Interviewer: The target is a bacterial IS200/IS605 family transposase: MSEYRRSAHTLYSLHYHFVCITKYRKPVLRGDVATEVRDLVREICRTQDIEILKWHVRLDHVHLLLSVPPHLAPSRVMQAIKGKTSHHLLMDRRKLREAFWGRHLWARGYFVSTSGNVTDDVIAEYIRLQGQDDEQFRVSD

The starting nanobody, numbered sequentially like the target, is: QVQLVESGGGLVQAGGSLRLSCAASGFTFSSSDTAWYRQAPGKEREWVAAILGPDGLLKYADSVKGRFTISRDNAKNTVYLQMNSLKPEDTAVYYCYVFKSDEYWGQGTQVTVSA

Co-folded model of the target and the binder:
């Protein structure tokens, strides 16, 4: 019994892989931006009793492995993370805000899986499919 | 341990071309995020081009799109920036950048484009 957690009447082990991508795959998640993303994710997880098992911040996406309490839907977790990070990052960073027309840091949607084996190939395929959708909307003028 | 060495900079006339190279040791470029940045005197360092790690997507800043091409030769563990149709505004120190677990920067190579 490796990673079970307990609440009042529940013994659980709910591990989710999440991936979300910057809008247009802009390579902005570096330096101070990446540091603030990590700090905000850490605070959100702490306040909601979510445990961060692993995470990777790349220039254009974030991959999180989270242990989530049963009362939190995956969509609520991602809404909190994407919403709060987008708001705080764009509030104080004019050049970042201009790059996204003052709207949203993250592309619509997210990847979620409870699989124990989310490989780089799986992540790359999700990101590729998301890029195709963006390209269709930005099709040659 | 990780070392990035840029080369290929120099002086060139407007309209000319240069090819920058970034050779890595202690590190392999495959699946990493790699990029070129530049910094003109008195200006902030700015992103120029990138190869995004998971799927190898190529991204370019609007100011260089159509003129510059980023590429990678995994056998030589080297990233290139082919710069065509150079303008005086492209004058800057160009830096190789890699991110995997940490950020790594080269020392930079000077590109000067005369009118």
């Amino acid at each position: 019994m490796s990673e079970y957690r307990r609440s009042a009447h529940t013994l659980y082990s709910l591990h989710y892989h999440f991936v979300c991508i910057t809008k247009y795959r802009k390579p902005v998640l570096r330096g101070d931006v990446a540091t603030e993303v990590r700090d905000l994710v850490r605070e959100i997880c702490r306040t909601q009793d979510i445990e961060i098992l692993k995470w990777h911040v790349r220039l254009d996406h974030v991959h999180l492995l989270l242990s989530v309490p049963p009362h939190l839907a995956p969509s609520r977790v991602m809404q909190a993370i994407k919403g709060k990070t987008s708001h705080h990052l764009l509030m104080d960073r004019r050049k970042l805000r201009e790059a996204f027309w003052g709207r949203h840091l993250w592309a619509r949607g997210y990847f979620v899986s409870t699989s124990g084996n989310v490989t780089d190939d799986v992540i790359a395929e999700y990101i590729r499919l998301q890029g195709q959708d963006d390209e269709q909307f930005r099709v040659s003028d | 341990q990780v070392q990035l060495v840029e080369s290929g900079g120099g002086l060139v006339q407007a309209g000319g071309s240069l090819r920058l190279s970034c050779a890595a040791s202690g590190f392999t470029f495959s699946s990493s995020d790699t990029a070129w940045y530049r910094q003109a005197p008195g200006k902030e360092r700015e992103w120029v081009a990138a190869i995004l790690g998971p799927d190898g997507l190529l991204k370019y800043a609007d100011s260089v799109k159509g003129r510059f091409t980023i590429s990678r030769d995994n056998a030589k563990n080297t990233v290139y920036l082919q710069m065509n149709s150079l303008k005086p505004e492209d004058t800057a120190v160009y830096y190789c950048y890699v991110f995997k677990s940490d950020e790594y920067w080269g020392q930079g190579t000077q590109v000067t484009v005369s009118a």

Designer: Every structure and every effect on binding here comes from computation, not experiment.

Interviewer: The first step is Asp55Gln in the binder's CDR2, where the aspartate forms a salt bridge with target Arg25. Is the variant predicted to retain less affinity than the starting design?

Designer: Yes, it is predicted to retain less, and no reliable binding pose emerges. Glutamine is polar but neutral, so the lost charge pairing probably matters.

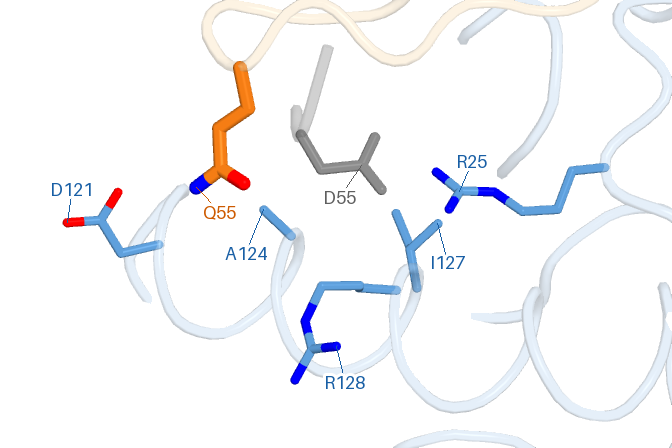
Asp55Gln near target Arg25, with the old side chain gray, the new one orange and target residues blue. Dashes in these pictures mark polar contacts in a single prediction; the text goes by what most predictions agree on, which may be fewer bonds.

Interviewer: Binder Leu52, also in CDR2, rests against target Arg25, Leu59 and Asp60. How does Leu52Lys stack up?

Designer: Behind on predicted binding, with its placement uncertain. Lysine might pair with Asp60, but leucine's fit among these neighbours seems more valuable.

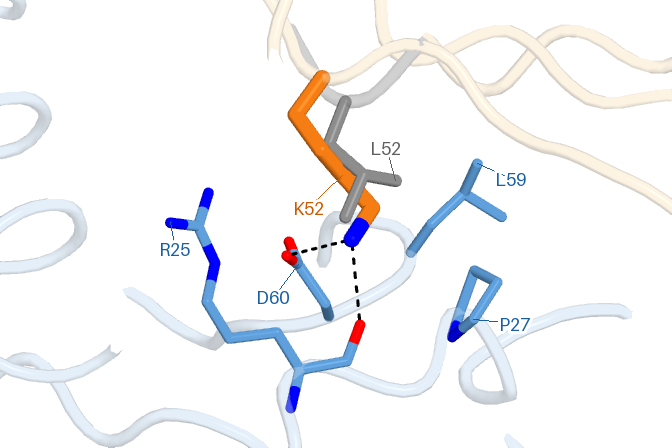
Leu52Lys with target Arg25, Leu59 and Asp60.

Interviewer: In CDR1, Ser32 only grazes target Arg58. If Ser32Arg were built, would it be expected to bind better?

Designer: Most likely, yes; predicted binding improves, and it becomes the running best. The arginine makes no lasting target contact. Binder Tyr97 now meets target Arg30, while binder Phe99 leaves target Arg58, so any benefit looks indirect.

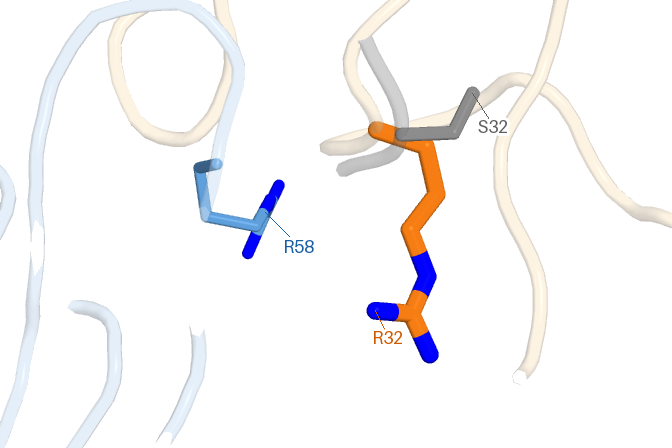
Ser32Arg near target Arg58.

Interviewer: CDR2's Leu57 lies against target Arg25. With Leu57Ile as the only difference from the running best, would modelled binding stay the same?

Designer: No, it is predicted to fall sharply, and the model cannot place the binder confidently. Isoleucine branches closer to the backbone, which may suit this spot less well.

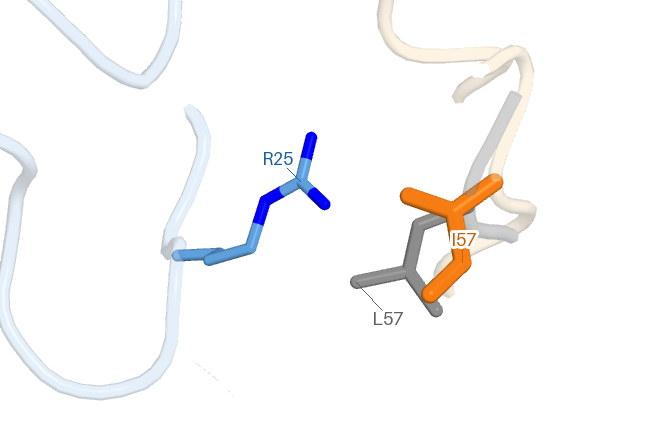
Leu57Ile beside target Arg25.

Interviewer: In CDR3, Glu103 makes a salt bridge with target Arg30 and a hydrogen bond to the backbone of target Gly31. Does Glu103Tyr enhance computed binding?

Designer: No, it greatly reduces predicted binding and leaves no dependable pose. A small carboxylate can serve both partners, which a bulky, neutral ring probably cannot.

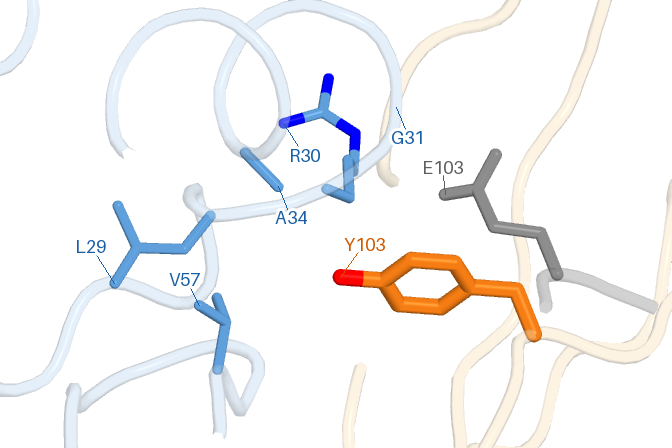
Glu103Tyr with target Arg30 and Gly31.

Interviewer: I only have budget for improvements. Does Leu52Met qualify, replacing the leucine against target Arg25, Leu59 and Asp60?

Designer: It doesn't; predicted binding drops steeply, with no convincing pose. Methionine is hydrophobic too, which suggests that leucine's compact, branched shape counts.

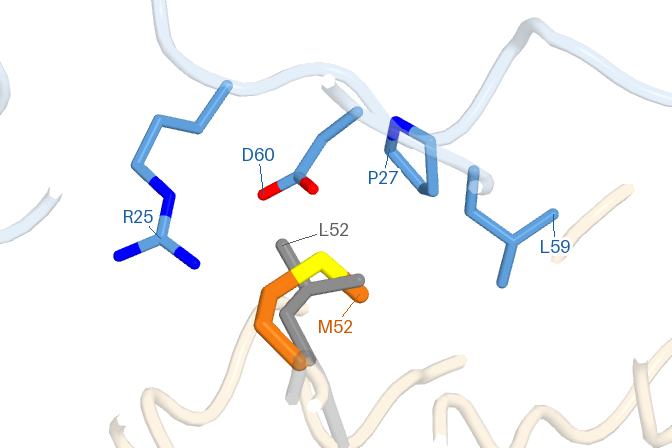
Leu52Met with target Arg25, Leu59 and Asp60.

Interviewer: Asp55Phe puts a ring in place of the acid paired with target Arg25. Is it expected to retain less affinity than the running best?

Designer: Yes, far less in the prediction, and its pose is unresolved. Whatever packing phenylalanine might offer apparently cannot replace the salt bridge.

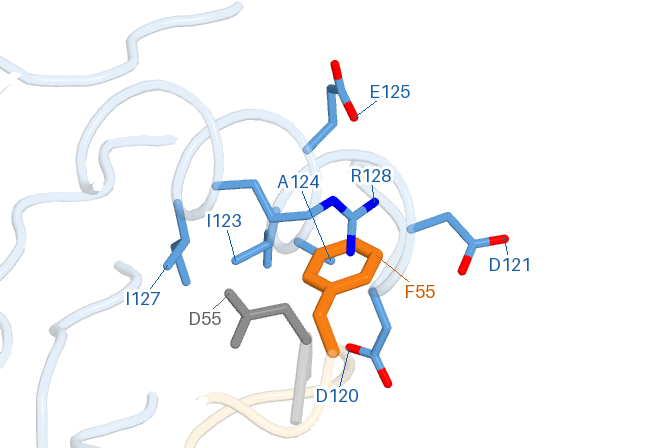
Asp55Phe laid onto the earlier design's pose, near target Ala124, Ile127 and Arg128.

Interviewer: CDR3's Phe99 has no stable target contact at this point. How does Phe99Gln compare with the running best?

Designer: Ahead in predicted binding, so it is carried forward alongside Ser32Arg. The glutamine lies against target Arg58 and hydrogen-bonds to the backbone of target Leu59. Its amide can engage a backbone group as phenylalanine cannot, which may explain the gain.

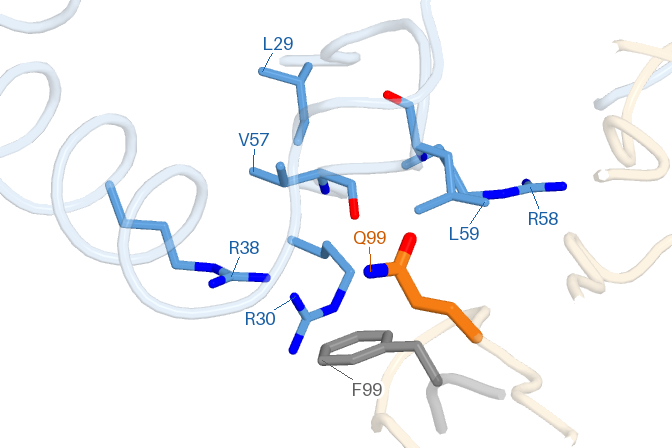
Phe99Gln with target Arg58 and Leu59.

Interviewer: Leu57Ile comes up again, now with Gln99 present and the leucine still against target Arg25. Would it beat the running best?

Designer: Probably not; it is predicted to fall short. This time isoleucine is seen touching Arg25, and binder Lys59 joins it there. The contacts don't explain the loss, though both attempts favor leucine over its isomer.

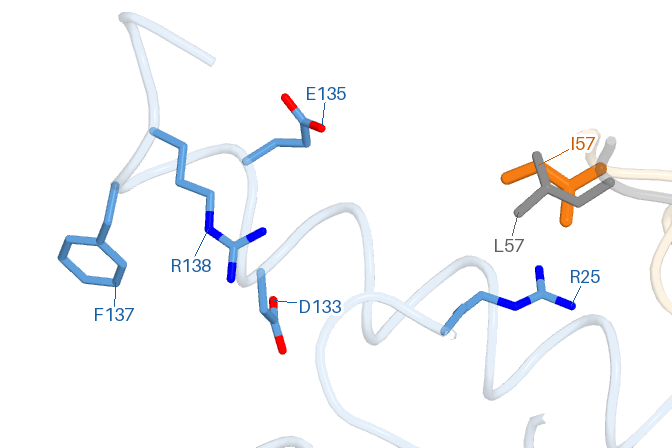
Leu57Ile with target Arg25, Glu135 and Arg138.

Interviewer: If Asp55Leu were the only change, at the salt bridge to target Arg25, would predicted binding hold steady?

Designer: No, the model has it decreasing greatly, without a trustworthy pose. Leucine roughly matches aspartate's shape, so this points toward charge as the missing feature.

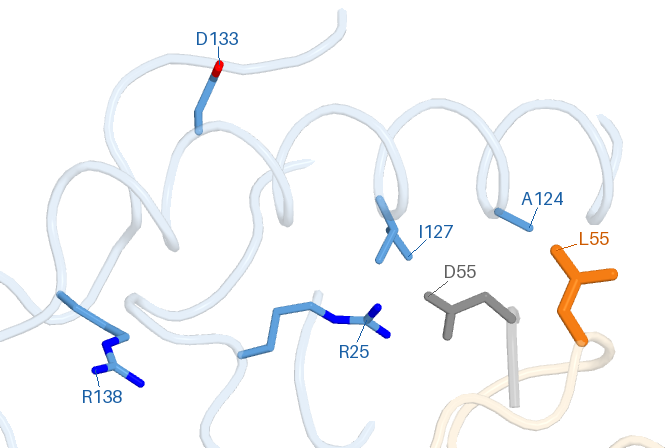
Asp55Leu near target Arg25, Ala124 and Ile127.

Interviewer: Leu57Arg gives a positive charge to the binder residue lying on target Arg25. Does that enhance modelled binding?

Designer: No, predicted binding is essentially unaltered, so Leu57 stays. The arginine keeps the Arg25 contact and forms a salt bridge with target Glu135, while binder Asp55 reaches target Arg128. But binder Lys59 now sits near target Arg138, and that repulsion may offset the gains.

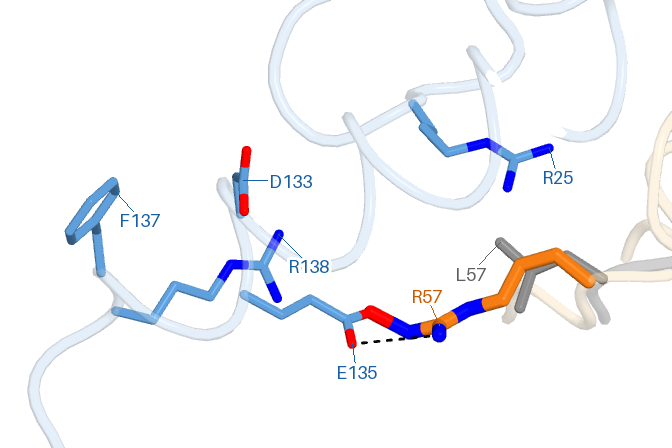
Leu57Arg with target Arg25, Glu135 and Arg138.

Interviewer: Asp55Ser swaps target Arg25's acidic partner for a small hydroxyl. Does it earn a place in my budget?

Designer: It doesn't; computed binding goes far down, and the binder has no clear placement. Hydrogen-bonding ability alone seems a poor substitute for the charge.

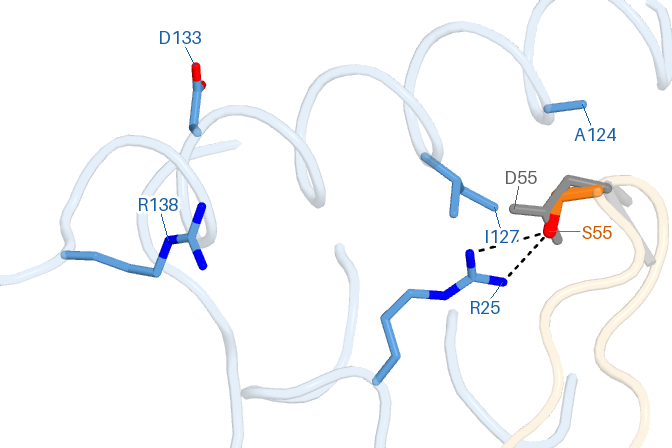
Asp55Ser near target Arg25, Ala124 and Ile127.

Interviewer: Binder Leu58 in CDR2 makes no persistent contact with the target. Does Leu58Pro retain less predicted affinity than the running best?

Designer: Yes, it is expected to retain less. Proline makes no steady contact either. Binder Ala50 gains one with target Pro27, but binder Gln99 stops packing against target Arg58. Proline restricts the backbone and lacks an amide hydrogen, so it may shift the neighbouring binding residues.

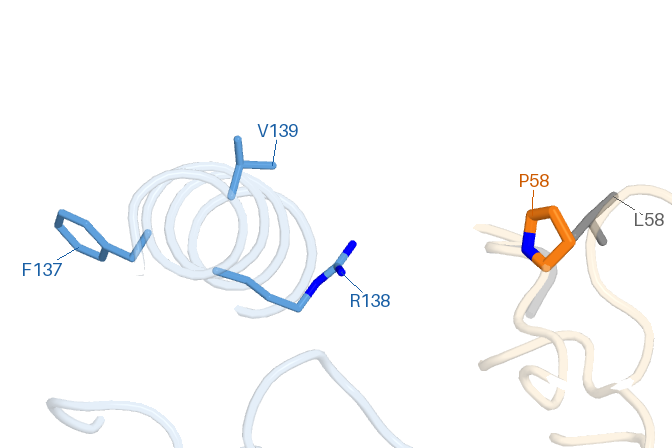
Leu58Pro near target Phe137, Arg138 and Val139.

Interviewer: Leu52Tyr puts an aromatic ring where leucine meets target Arg25, Leu59 and Asp60. Where does it stand against the running best?

Designer: Far behind in predicted binding. The tyrosine hydrogen-bonds to Arg25's backbone and touches Arg25, Pro27 and Asp60 of the target, but loses Leu59. A new hydrogen bond apparently does not make up for a poorer fit.

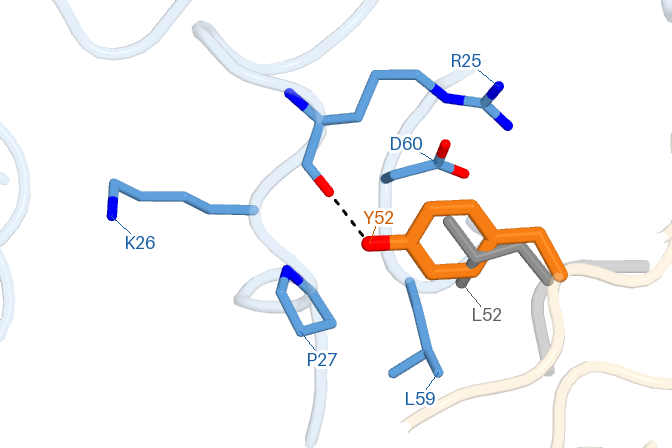
Leu52Tyr with target Arg25, Pro27, Leu59 and Asp60.

Interviewer: Asp55Gly removes the side chain that pairs with target Arg25. Would that variant be expected to outbind the running best?

Designer: Probably not; it falls far short in the model, with no settled pose. Glycine may loosen the loop, but the loss common to all these replacements is the negative charge.

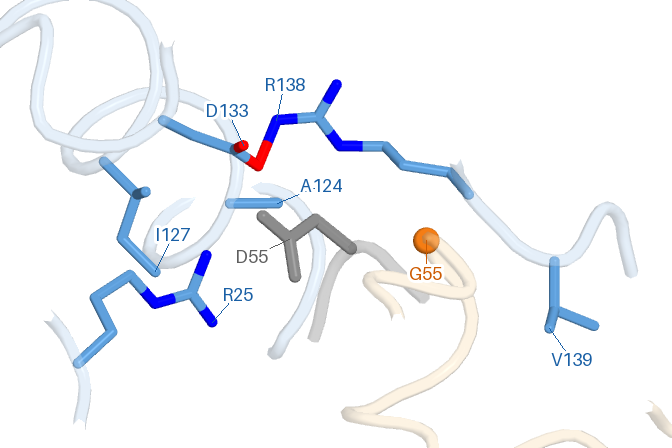
Asp55Gly laid onto the earlier design's pose, near target Arg25, Ala124 and Ile127.

Interviewer: CDR2's Pro54 currently touches target His61, Ile123 and Ala124. With Pro54Thr alone, would computed binding remain the same?

Designer: No, it is predicted to increase, making this the running best. Threonine sits against Ala124 and Ile127 on a target helix, and binder Ala50 meets target Pro27. Releasing proline's constraint may let the loop settle better, with threonine's methyl group suiting that hydrophobic patch.

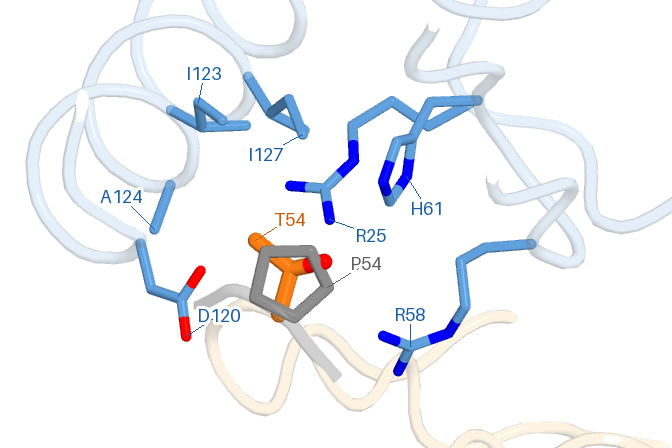
Pro54Thr with target His61, Ile123, Ala124 and Ile127.

Interviewer: Arg32Ser restores the original CDR1 residue, where arginine now just brushes target Arg58. Is it predicted to enhance binding?

Designer: No, predicted binding is about level, so Arg32 stays. Serine also only skims Arg58. The arginine's earlier advantage seems to depend on the surrounding design.

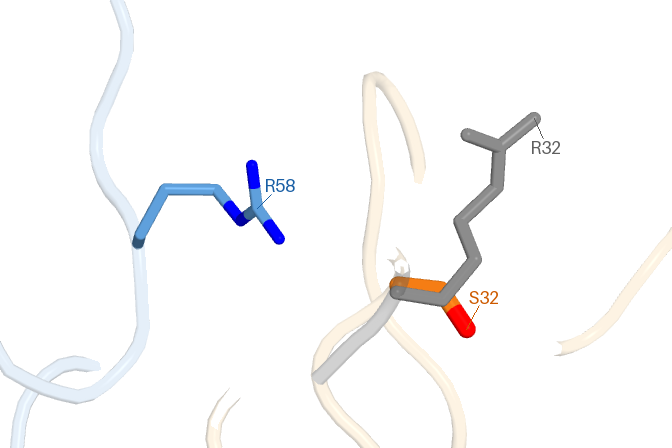
Arg32Ser near target Arg58.

Interviewer: Which design is best overall?

Designer: The one carrying Ser32Arg, Phe99Gln and Pro54Thr. It is predicted to bind far better than the start, with a moderately confident interface. Its sequence is: QVQLVESGGGLVQAGGSLRLSCAASGFTFSSRDTAWYRQAPGKEREWVAAILGTDGLLKYADSVKGRFTISRDNAKNTVYLQMNSLKPEDTAVYYCYVQKSDEYWGQGTQVTVSA

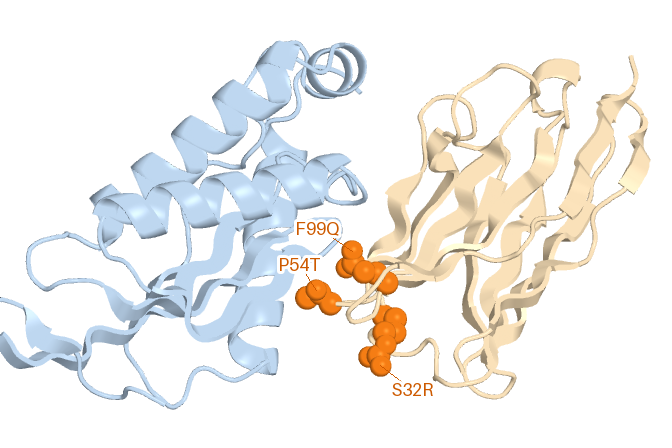
The final complex, with the target pale blue, the binder pale orange and side chains that differ from the start as orange spheres.

Interviewer: What does this target want from a binder?

Designer: The predictions favor acids facing its exposed loop arginines: binder Asp55 for Arg25, and binder Glu103 for Arg30 and the Gly31 backbone. Binder Asp33 likewise pairs with target Arg58, though no mutation tests it.

They also favor close-fitting side chains on the binder: leucine at 52 against target Arg25, Leu59 and Asp60, leucine or arginine at 57 along Arg25, and threonine at 54 against Ala124 and Ile127. Glutamine is preferred to phenylalanine at 99, although its contacts do not persist in the final model. Untested supporting contacts come from binder Tyr37, Tyr97 and Trp105 around target Arg30, Trp47 against target Pro27, and Lys59, which ends up paired with target Glu135.

They argue against neutral replacements at binder positions 55 and 103, longer or bulkier residues at 52, isoleucine at 57 and proline at 58. Even an added salt bridge or hydrogen bond need not improve predicted binding, so each has to be weighed against the fit and charges around it.